Target, the UPF0235 protein ENQ61_08520 from Chloroflexota: MPPNRQFKITDARSGAAITVRVVPQSMRTEVAGLQEGLLKIRLVAPAVDLPDANQELVQFLASKLHIEAEAIEIVAGTNGRDKIVSIEGMTTAQVEQILLADAVE

Starting design, a 94-residue helical minibinder: SNNDLFDYALVESFSEELLALVVYLMSQDIENIIRRLEERGIVDPEIERLIEEARRLEEEFYRAEREGDPESIEIEKRLIRAMLRVKRRFKALQ

Folding the sequences together gives this model.
């Protein structure tokens, strides 16, 4: 019997989840800082509940993190200002470190 | 890899404060999914089963919360995973 490696049993990929507060109707798409544990992200899209806003958010994060858009999912808050975003293949700390490097204010 | 195993690891990583926010936001997402299934006349036995499972866990969670049950956090995590399965199944039906 081959030793059952613990990670084979889980078969889980590492993933990260971040809490994002979207600010629509902005001049440009950018990280706007961290407030009360929420990562603020400005979007050009006119409203938070439009499919365009979610697409813009996912594409922005994919570009900033240098990963495929398919590794990013909005797991909660699809139609709201506050969204939970999962990112496959990175830890929460890694994601925050990259995104907060741009948001130093 | 298997979405269920990924979901398990993801939800286990959430802080307690995040769990409550996730349940709140996901409950709204699930209500939207149910409405859209009805509007489109989509009949899918798997998503119906998953929604029923999520509803049972939601009832169990709020009962555990009212009673101060120490298992309420684990029930909350199971509820979130059940809601994720609904969302993923719905996406596959689009």
């Amino acid at each position: 019997m081959p030793p059952n490696r613990q990670f084979k049993i889980t078969d889980a990929r590492s993933g990260a989840a971040i809490t994002v507060r979207v600010v629509p109707q902005s001049m440009r798409t950018e990280v706007a800082g961290l407030q009360e544990g929420l990562l603020k992200i400005r979007l050009v899209a006119p409203a938070v509940d439009l499919p365009d806003a979610n697409q813009e958010l996912v594409q922005f994060l994919a570009s900033k993190l240098h990963i495929e858009a398919e590794a990013i999912e909005i797991v909660a808050g699809t139609n709201g200002r506050d969204k939970i975003v999962s990112i496959e293949g990175m830890t929460t700390a890694q994601v925050e470190q990259i995104l907060l490097a741009d948001a130093v204010e | 890899s298997n979405n269920d195993l990924f979901d398990y690891a993801l939800v286990e990583s959430f802080s307690e404060e995040l769990l409550a926010l996730v349940v709140y936001l996901m409950s709204q997402d699930i209500e939207n999914i149910i409405r859209r299934l009805e509007e489109r006349g989509i009949v899918d036995p798997e998503i119906e089963r998953l929604i029923e499972e999520a509803r049972r866990l939601e009832e169990e969670f709020y009962r555990a919360e009212r009673e101060g049950d120490p298992e309420s956090i684990e029930i909350e995590k199971r509820l979130i995973r059940a809601m994720l399965r609904v969302k993923r199944r719905f996406k596959a039906l689009q």

The site lay mainly on the target's strands, where V75, A76 and I84 formed a hydrophobic patch, bordered by the G77–T78–N79 loop and the acidic E73 and E88. The binder covered it with helix 2, with further contacts from helices 1 and 4. Every structure and effect described here came from a model's prediction of the interface, not from measurement. Each candidate was compared with the parent sequence, meaning the best design up to that point.

The first candidate carried K87→N in helix 4, where the lysine lay against target V75 and hydrogen-bonded to target T78. The replacement was predicted to be neutral and was not kept. The shorter asparagine only grazed target E73, I74 and T78, and binder M26 lost contact with V75, so those interactions seemed dispensable here.

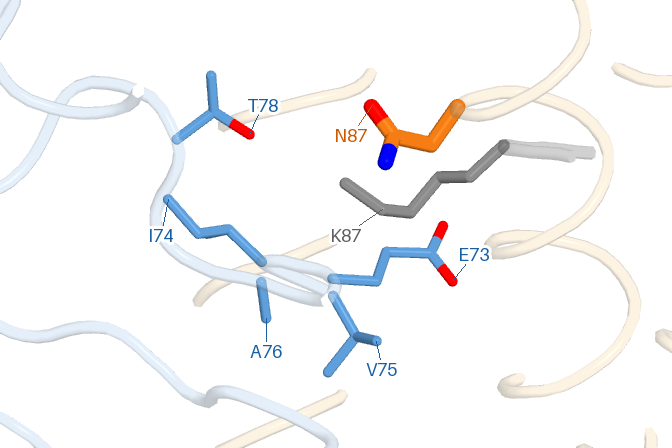
K87→N beside target E73, V75 and T78, with the old side chain gray, the new one orange and target residues blue. Each close-up shows one of several predicted models, with close polar atoms joined by dashes; only those that persist from model to model count as bonds in the text.

In helix 1, L10→F enlarged a leucine that just brushed target A17 and S86. The modelled interface was about as good as before. The ring settled against target G15, A16, A17 and S86, but the added contact brought no evident advantage.

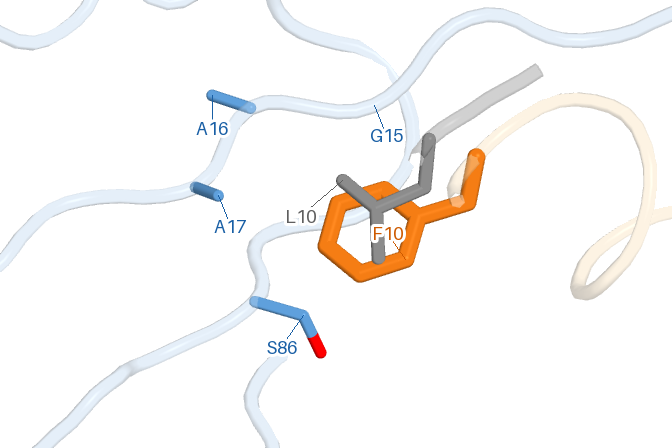
L10→F with target G15, A16, A17 and S86.

D29→Y replaced a helix 2 aspartate that hydrogen-bonded to the backbone of target G77 and T78 and rested against T78. The predicted effect was strongly negative. The model could no longer place the binder reliably, probably because a bulky ring cannot reproduce a small carboxylate's bonds to the loop.

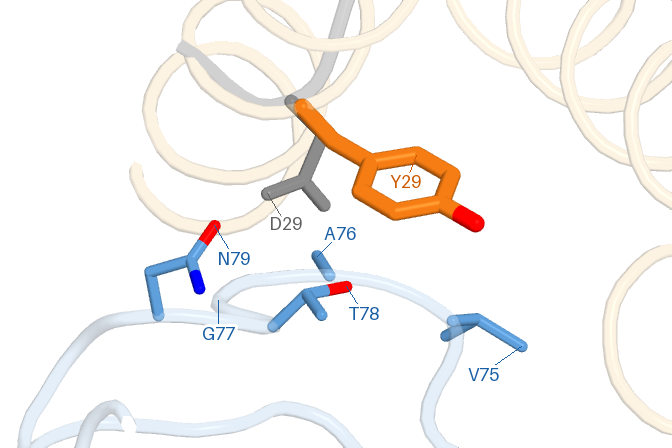
D29→Y laid onto the parent pose, near target G77, T78 and N79.

D29→M exchanged the same loop-binding aspartate for a flexible, nonpolar side chain. The modelled interface deteriorated sharply, leaving no dependable pose. Methionine adapts its shape more easily than tyrosine, which suggested that the lost hydrogen bonding mattered beyond any problem of fit.

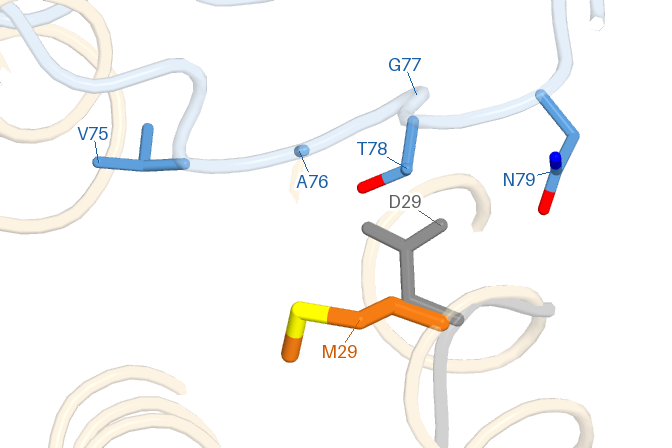
D29→M superimposed on the parent pose, with target V75 through N79.

With V22→W, a large aromatic took the place of a helix 2 valine that sat on target I84. The predicted effect was negligible. Tryptophan reached both I84 and V75 of the target while binder M26 lost V75, so one contact may simply have been traded for another.

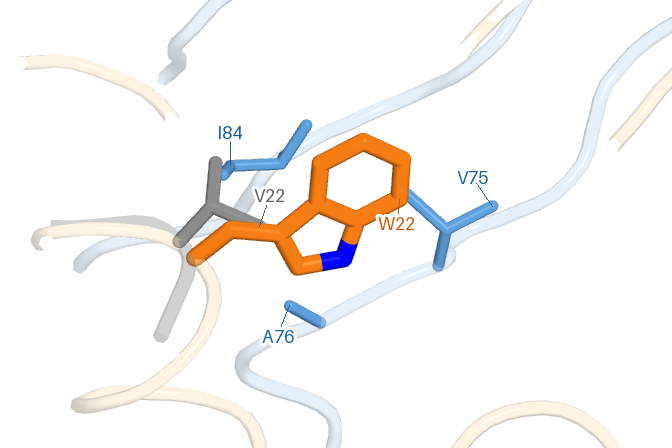
V22→W with target V75, A76 and I84.

K87→E reversed the charge of the lysine touching target V75 and T78. This was predicted to be deleterious, and the binder's placement became uncertain. Since asparagine had been tolerated, repulsion from nearby target E73 was a likelier cause than loss of the lysine itself.

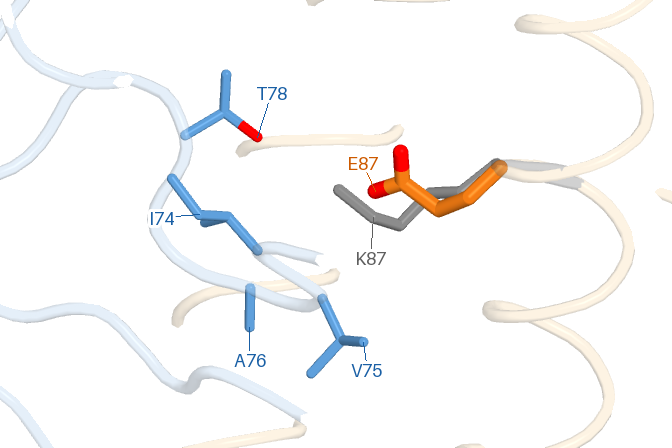
K87→E laid onto the parent pose, beside target I74, V75, A76 and T78.

S1→W altered the binder's N-terminal residue, which had no persistent contact with the target. It was predicted to be neutral. Tryptophan found no steady partner either, as expected so far from the site.

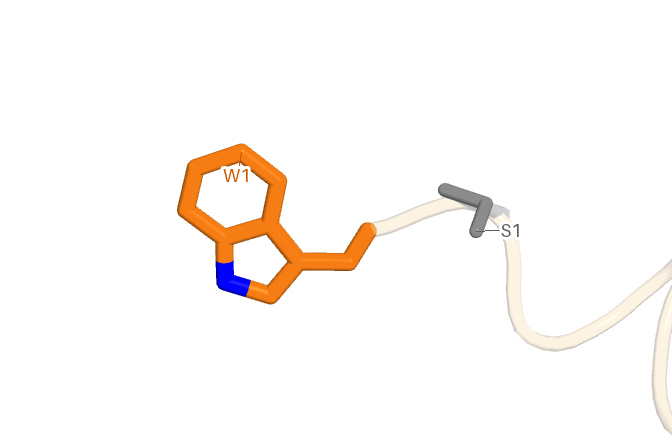
S1→W with the old binder laid onto the new pose and no target residue near enough to draw.

L10→Q put an amide where the leucine skimmed target A17 and S86. The modelled interface neither improved nor deteriorated appreciably. In a shifted pose, glutamine hydrogen-bonded to target S86 and the backbone of G15 and A16, and binder F6 reached target V75. The new bonds may only have repaid the cost of taking polar groups out of water.

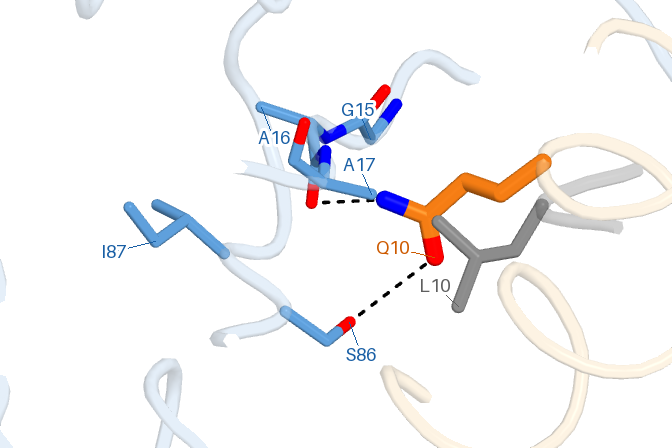
L10→Q with target G15, A16, A17 and S86.

L21→A trimmed a helix 2 leucine in marginal contact with target T19 and I84. The predicted effect was neutral. Alanine made no lasting contact, and binder D29 picked up target A76; the leucine had apparently contributed little in this parent sequence.

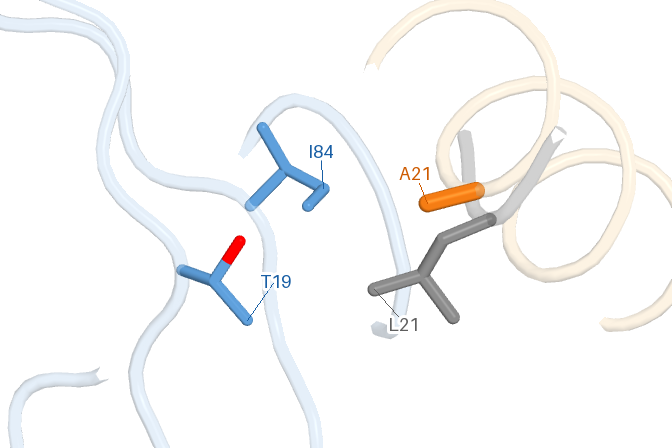
L21→A with target T19 and I84.

L10→E placed a charge at the leucine's light contact with target A17 and S86. This too was predicted to be neutral. Glutamate scarcely reached S86, but the pose moved, bringing binder L5 onto target E88 and binder F6 onto target V75. Position 10 seemed to carry little load in the starting design.

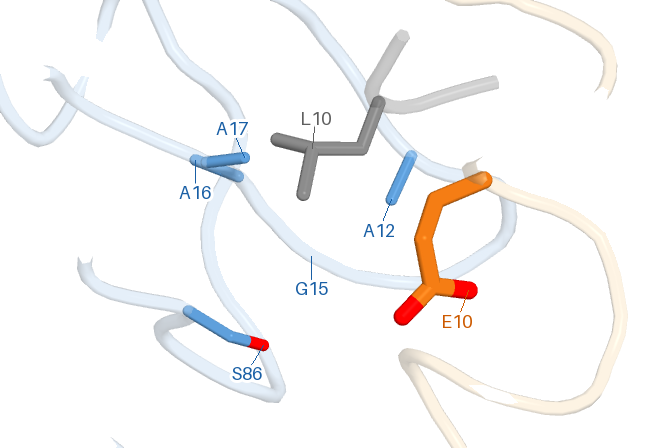
L10→E with target A12, G15, A16, A17 and S86.

F6→K replaced a helix 1 phenylalanine that leaned on target E88. The modelled interface improved greatly, and this candidate became the parent sequence. Lysine formed a salt bridge with E88, plausibly a much better match for a carboxylate than a nonpolar ring. The pose also shifted, so that binder L10 now lay on target V75 while binder L84 and K87 no longer packed there. The gain may have reflected both the charge pair and the new seating.

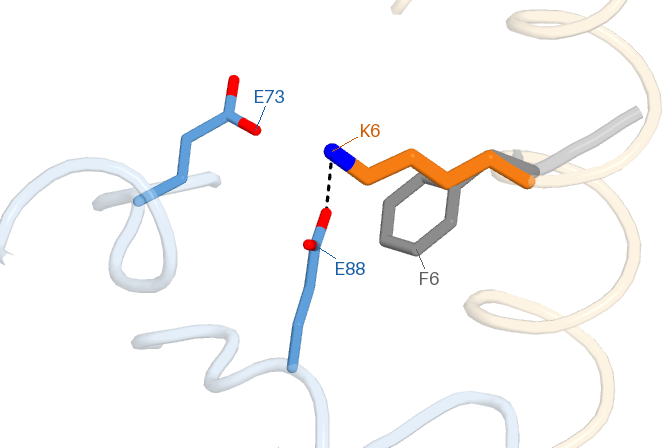
F6→K with the old binder laid onto the new pose, showing target E73 and E88.

On that K6 background, M26→S shortened a helix 2 methionine covering target V75 and A76. The predicted effect was strongly negative. Serine hardly reached either residue, and the binder moved. Its K87 gained a hydrogen bond to the target V75 backbone but lost the one to T78, and the K6 salt bridge and the L10 contact with V75 disappeared. Nonpolar bulk at position 26 probably helped hold the whole arrangement in register.

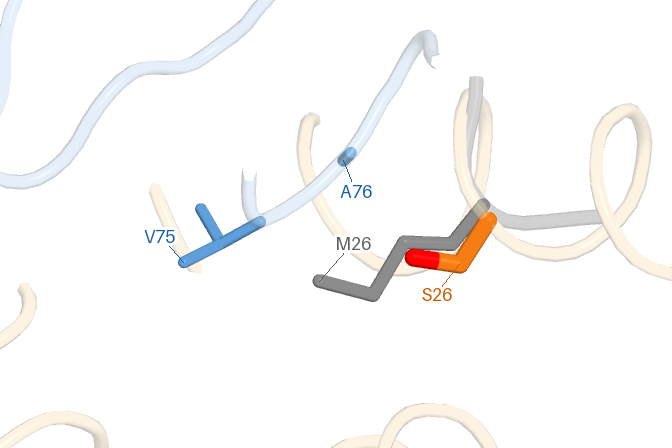
M26→S with target V75 and A76.

D29→I introduced a branched hydrocarbon where the aspartate now lay against target A76 and G77, still bonded to the G77 and T78 backbone. It was predicted to be highly deleterious, and no reliable pose emerged. As with tyrosine and methionine, the simplest reading was that the loop needed a compact hydrogen-bond acceptor.

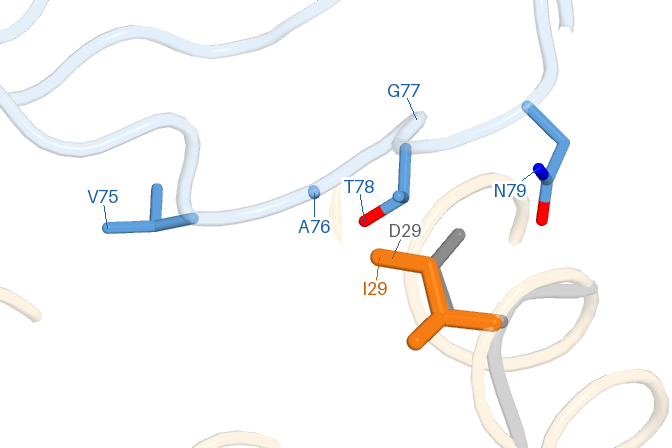
D29→I overlaid on the parent pose, near target A76, G77 and T78.

M26→F substituted an aromatic ring for the methionine over target V75 and A76. The modelled interface deteriorated severely, and the binder could not be positioned with confidence. Hydrophobicity alone was evidently insufficient, perhaps because the rigid ring was too broad for the space.

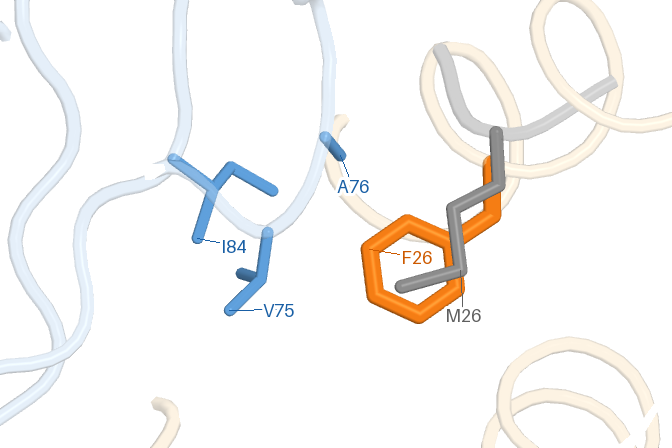
M26→F with target V75, A76 and I84.

M26→L put a branched aliphatic side chain at the same contact with target V75 and A76. The predicted effect was positive, and L26 joined K6 in the parent sequence. Leucine itself rested only on A76, but binder L25 gained target D82 and binder K87 hydrogen-bonded to the V75 backbone. Larger than serine and smaller than phenylalanine, leucine may have filled the space while letting its neighbours settle better than methionine did.

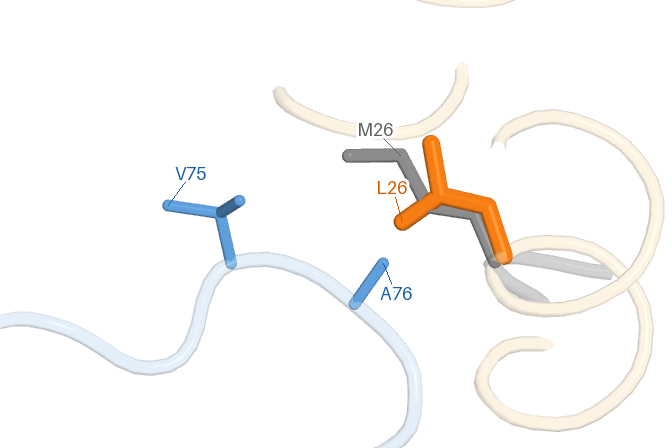
M26→L with target V75 and A76.

L18→D made an acid of a helix 2 leucine that lightly touched target T19 and I84. The replacement was predicted to be neutral, so the leucine stayed. Aspartate paired with target K8, and binder R88 regained a salt bridge to target E73 seen in the starting design. Desolvating the charges may have offset what the pairs offered.

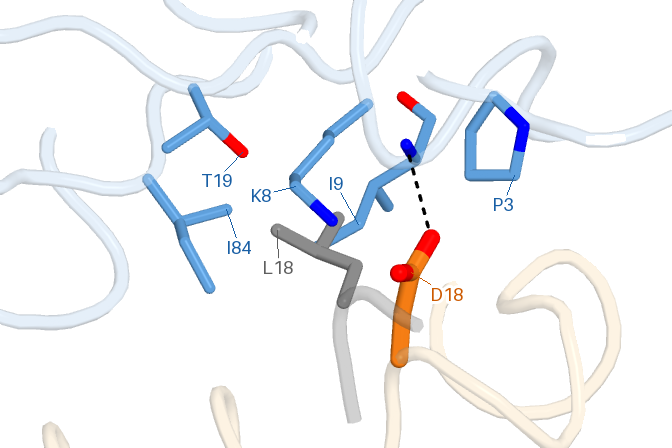
L18→D with target K8, T19 and I84.

L10→N replaced the helix 1 leucine, which in this parent sequence sat on target V75. The modelled interface deteriorated markedly. Asparagine made only a glancing contact with target S86, and the pose shifted, with binder D29 coming against target T78. Glutamine and glutamate had been tolerated before L10 moved onto V75, so the position had probably acquired a hydrophobic role, although an effect peculiar to asparagine could not be excluded.

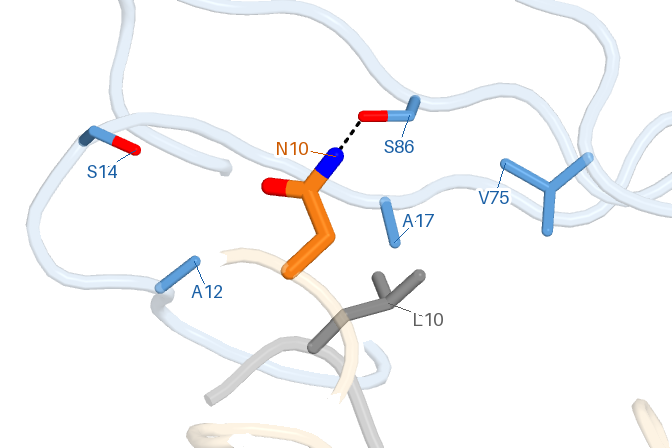
L10→N with target A17, V75 and S86.

V22→A reduced the helix 2 valine resting on target I84. It was predicted to be beneficial and was carried forward. Alanine barely reached I84, but binder L18 now lay against that residue, binder L10 added target S86, and binder R88 formed its salt bridge with target E73. The smaller side chain may have eased the surrounding packing, though tryptophan's earlier neutrality argued against simple crowding.

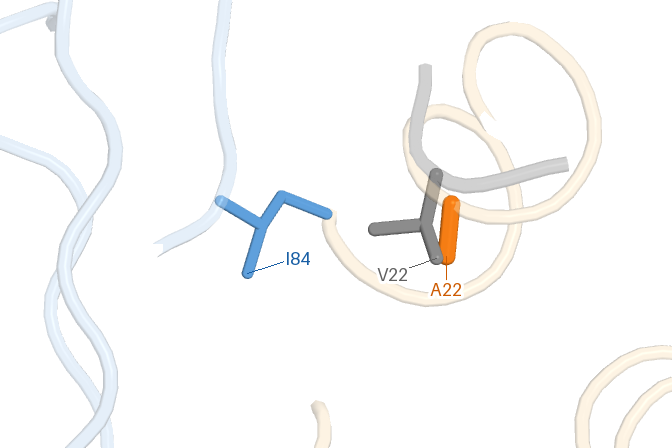
V22→A with target I84.

The best design overall combined F6→K, M26→L and V22→A, and its confidently modelled interface was far better than that of the start: SNNDLKDYALVESFSEELLALAVYLLSQDIENIIRRLEERGIVDPEIERLIEEARRLEEEFYRAEREGDPESIEIEKRLIRAMLRVKRRFKALQ

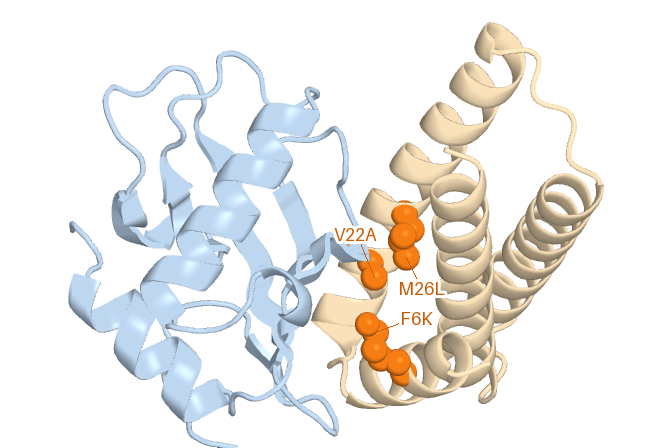
The final complex, with the target pale blue, the binder pale orange and side chains that differ from the start as orange spheres.

Against this target, the predictions favored an aliphatic centre surrounded by well-matched polar contacts. In the centre, binder L25 spanned target A76, G77 and D82 through I84, with support from binder L18 and L21 on I84 and binder F14 on target A17, although L25 and F14 were never varied. Binder position 26 did best as leucine over target A76, position 22 as alanine, and position 10 appeared to need its leucine once it faced target V75. Around that centre, the predictions favored aspartate at binder position 29 for the target G77–T78 backbone and lysine at position 6 for target E88. Binder K87 bonded to target V75 and T78, and the untested R88 paired with target E73. They disfavored exchanging D29 for a hydrophobic or aromatic residue, serine or phenylalanine at 26, an acid at 87, and asparagine at 10 in the later pose. Extra contacts alone often left the predicted interface no better.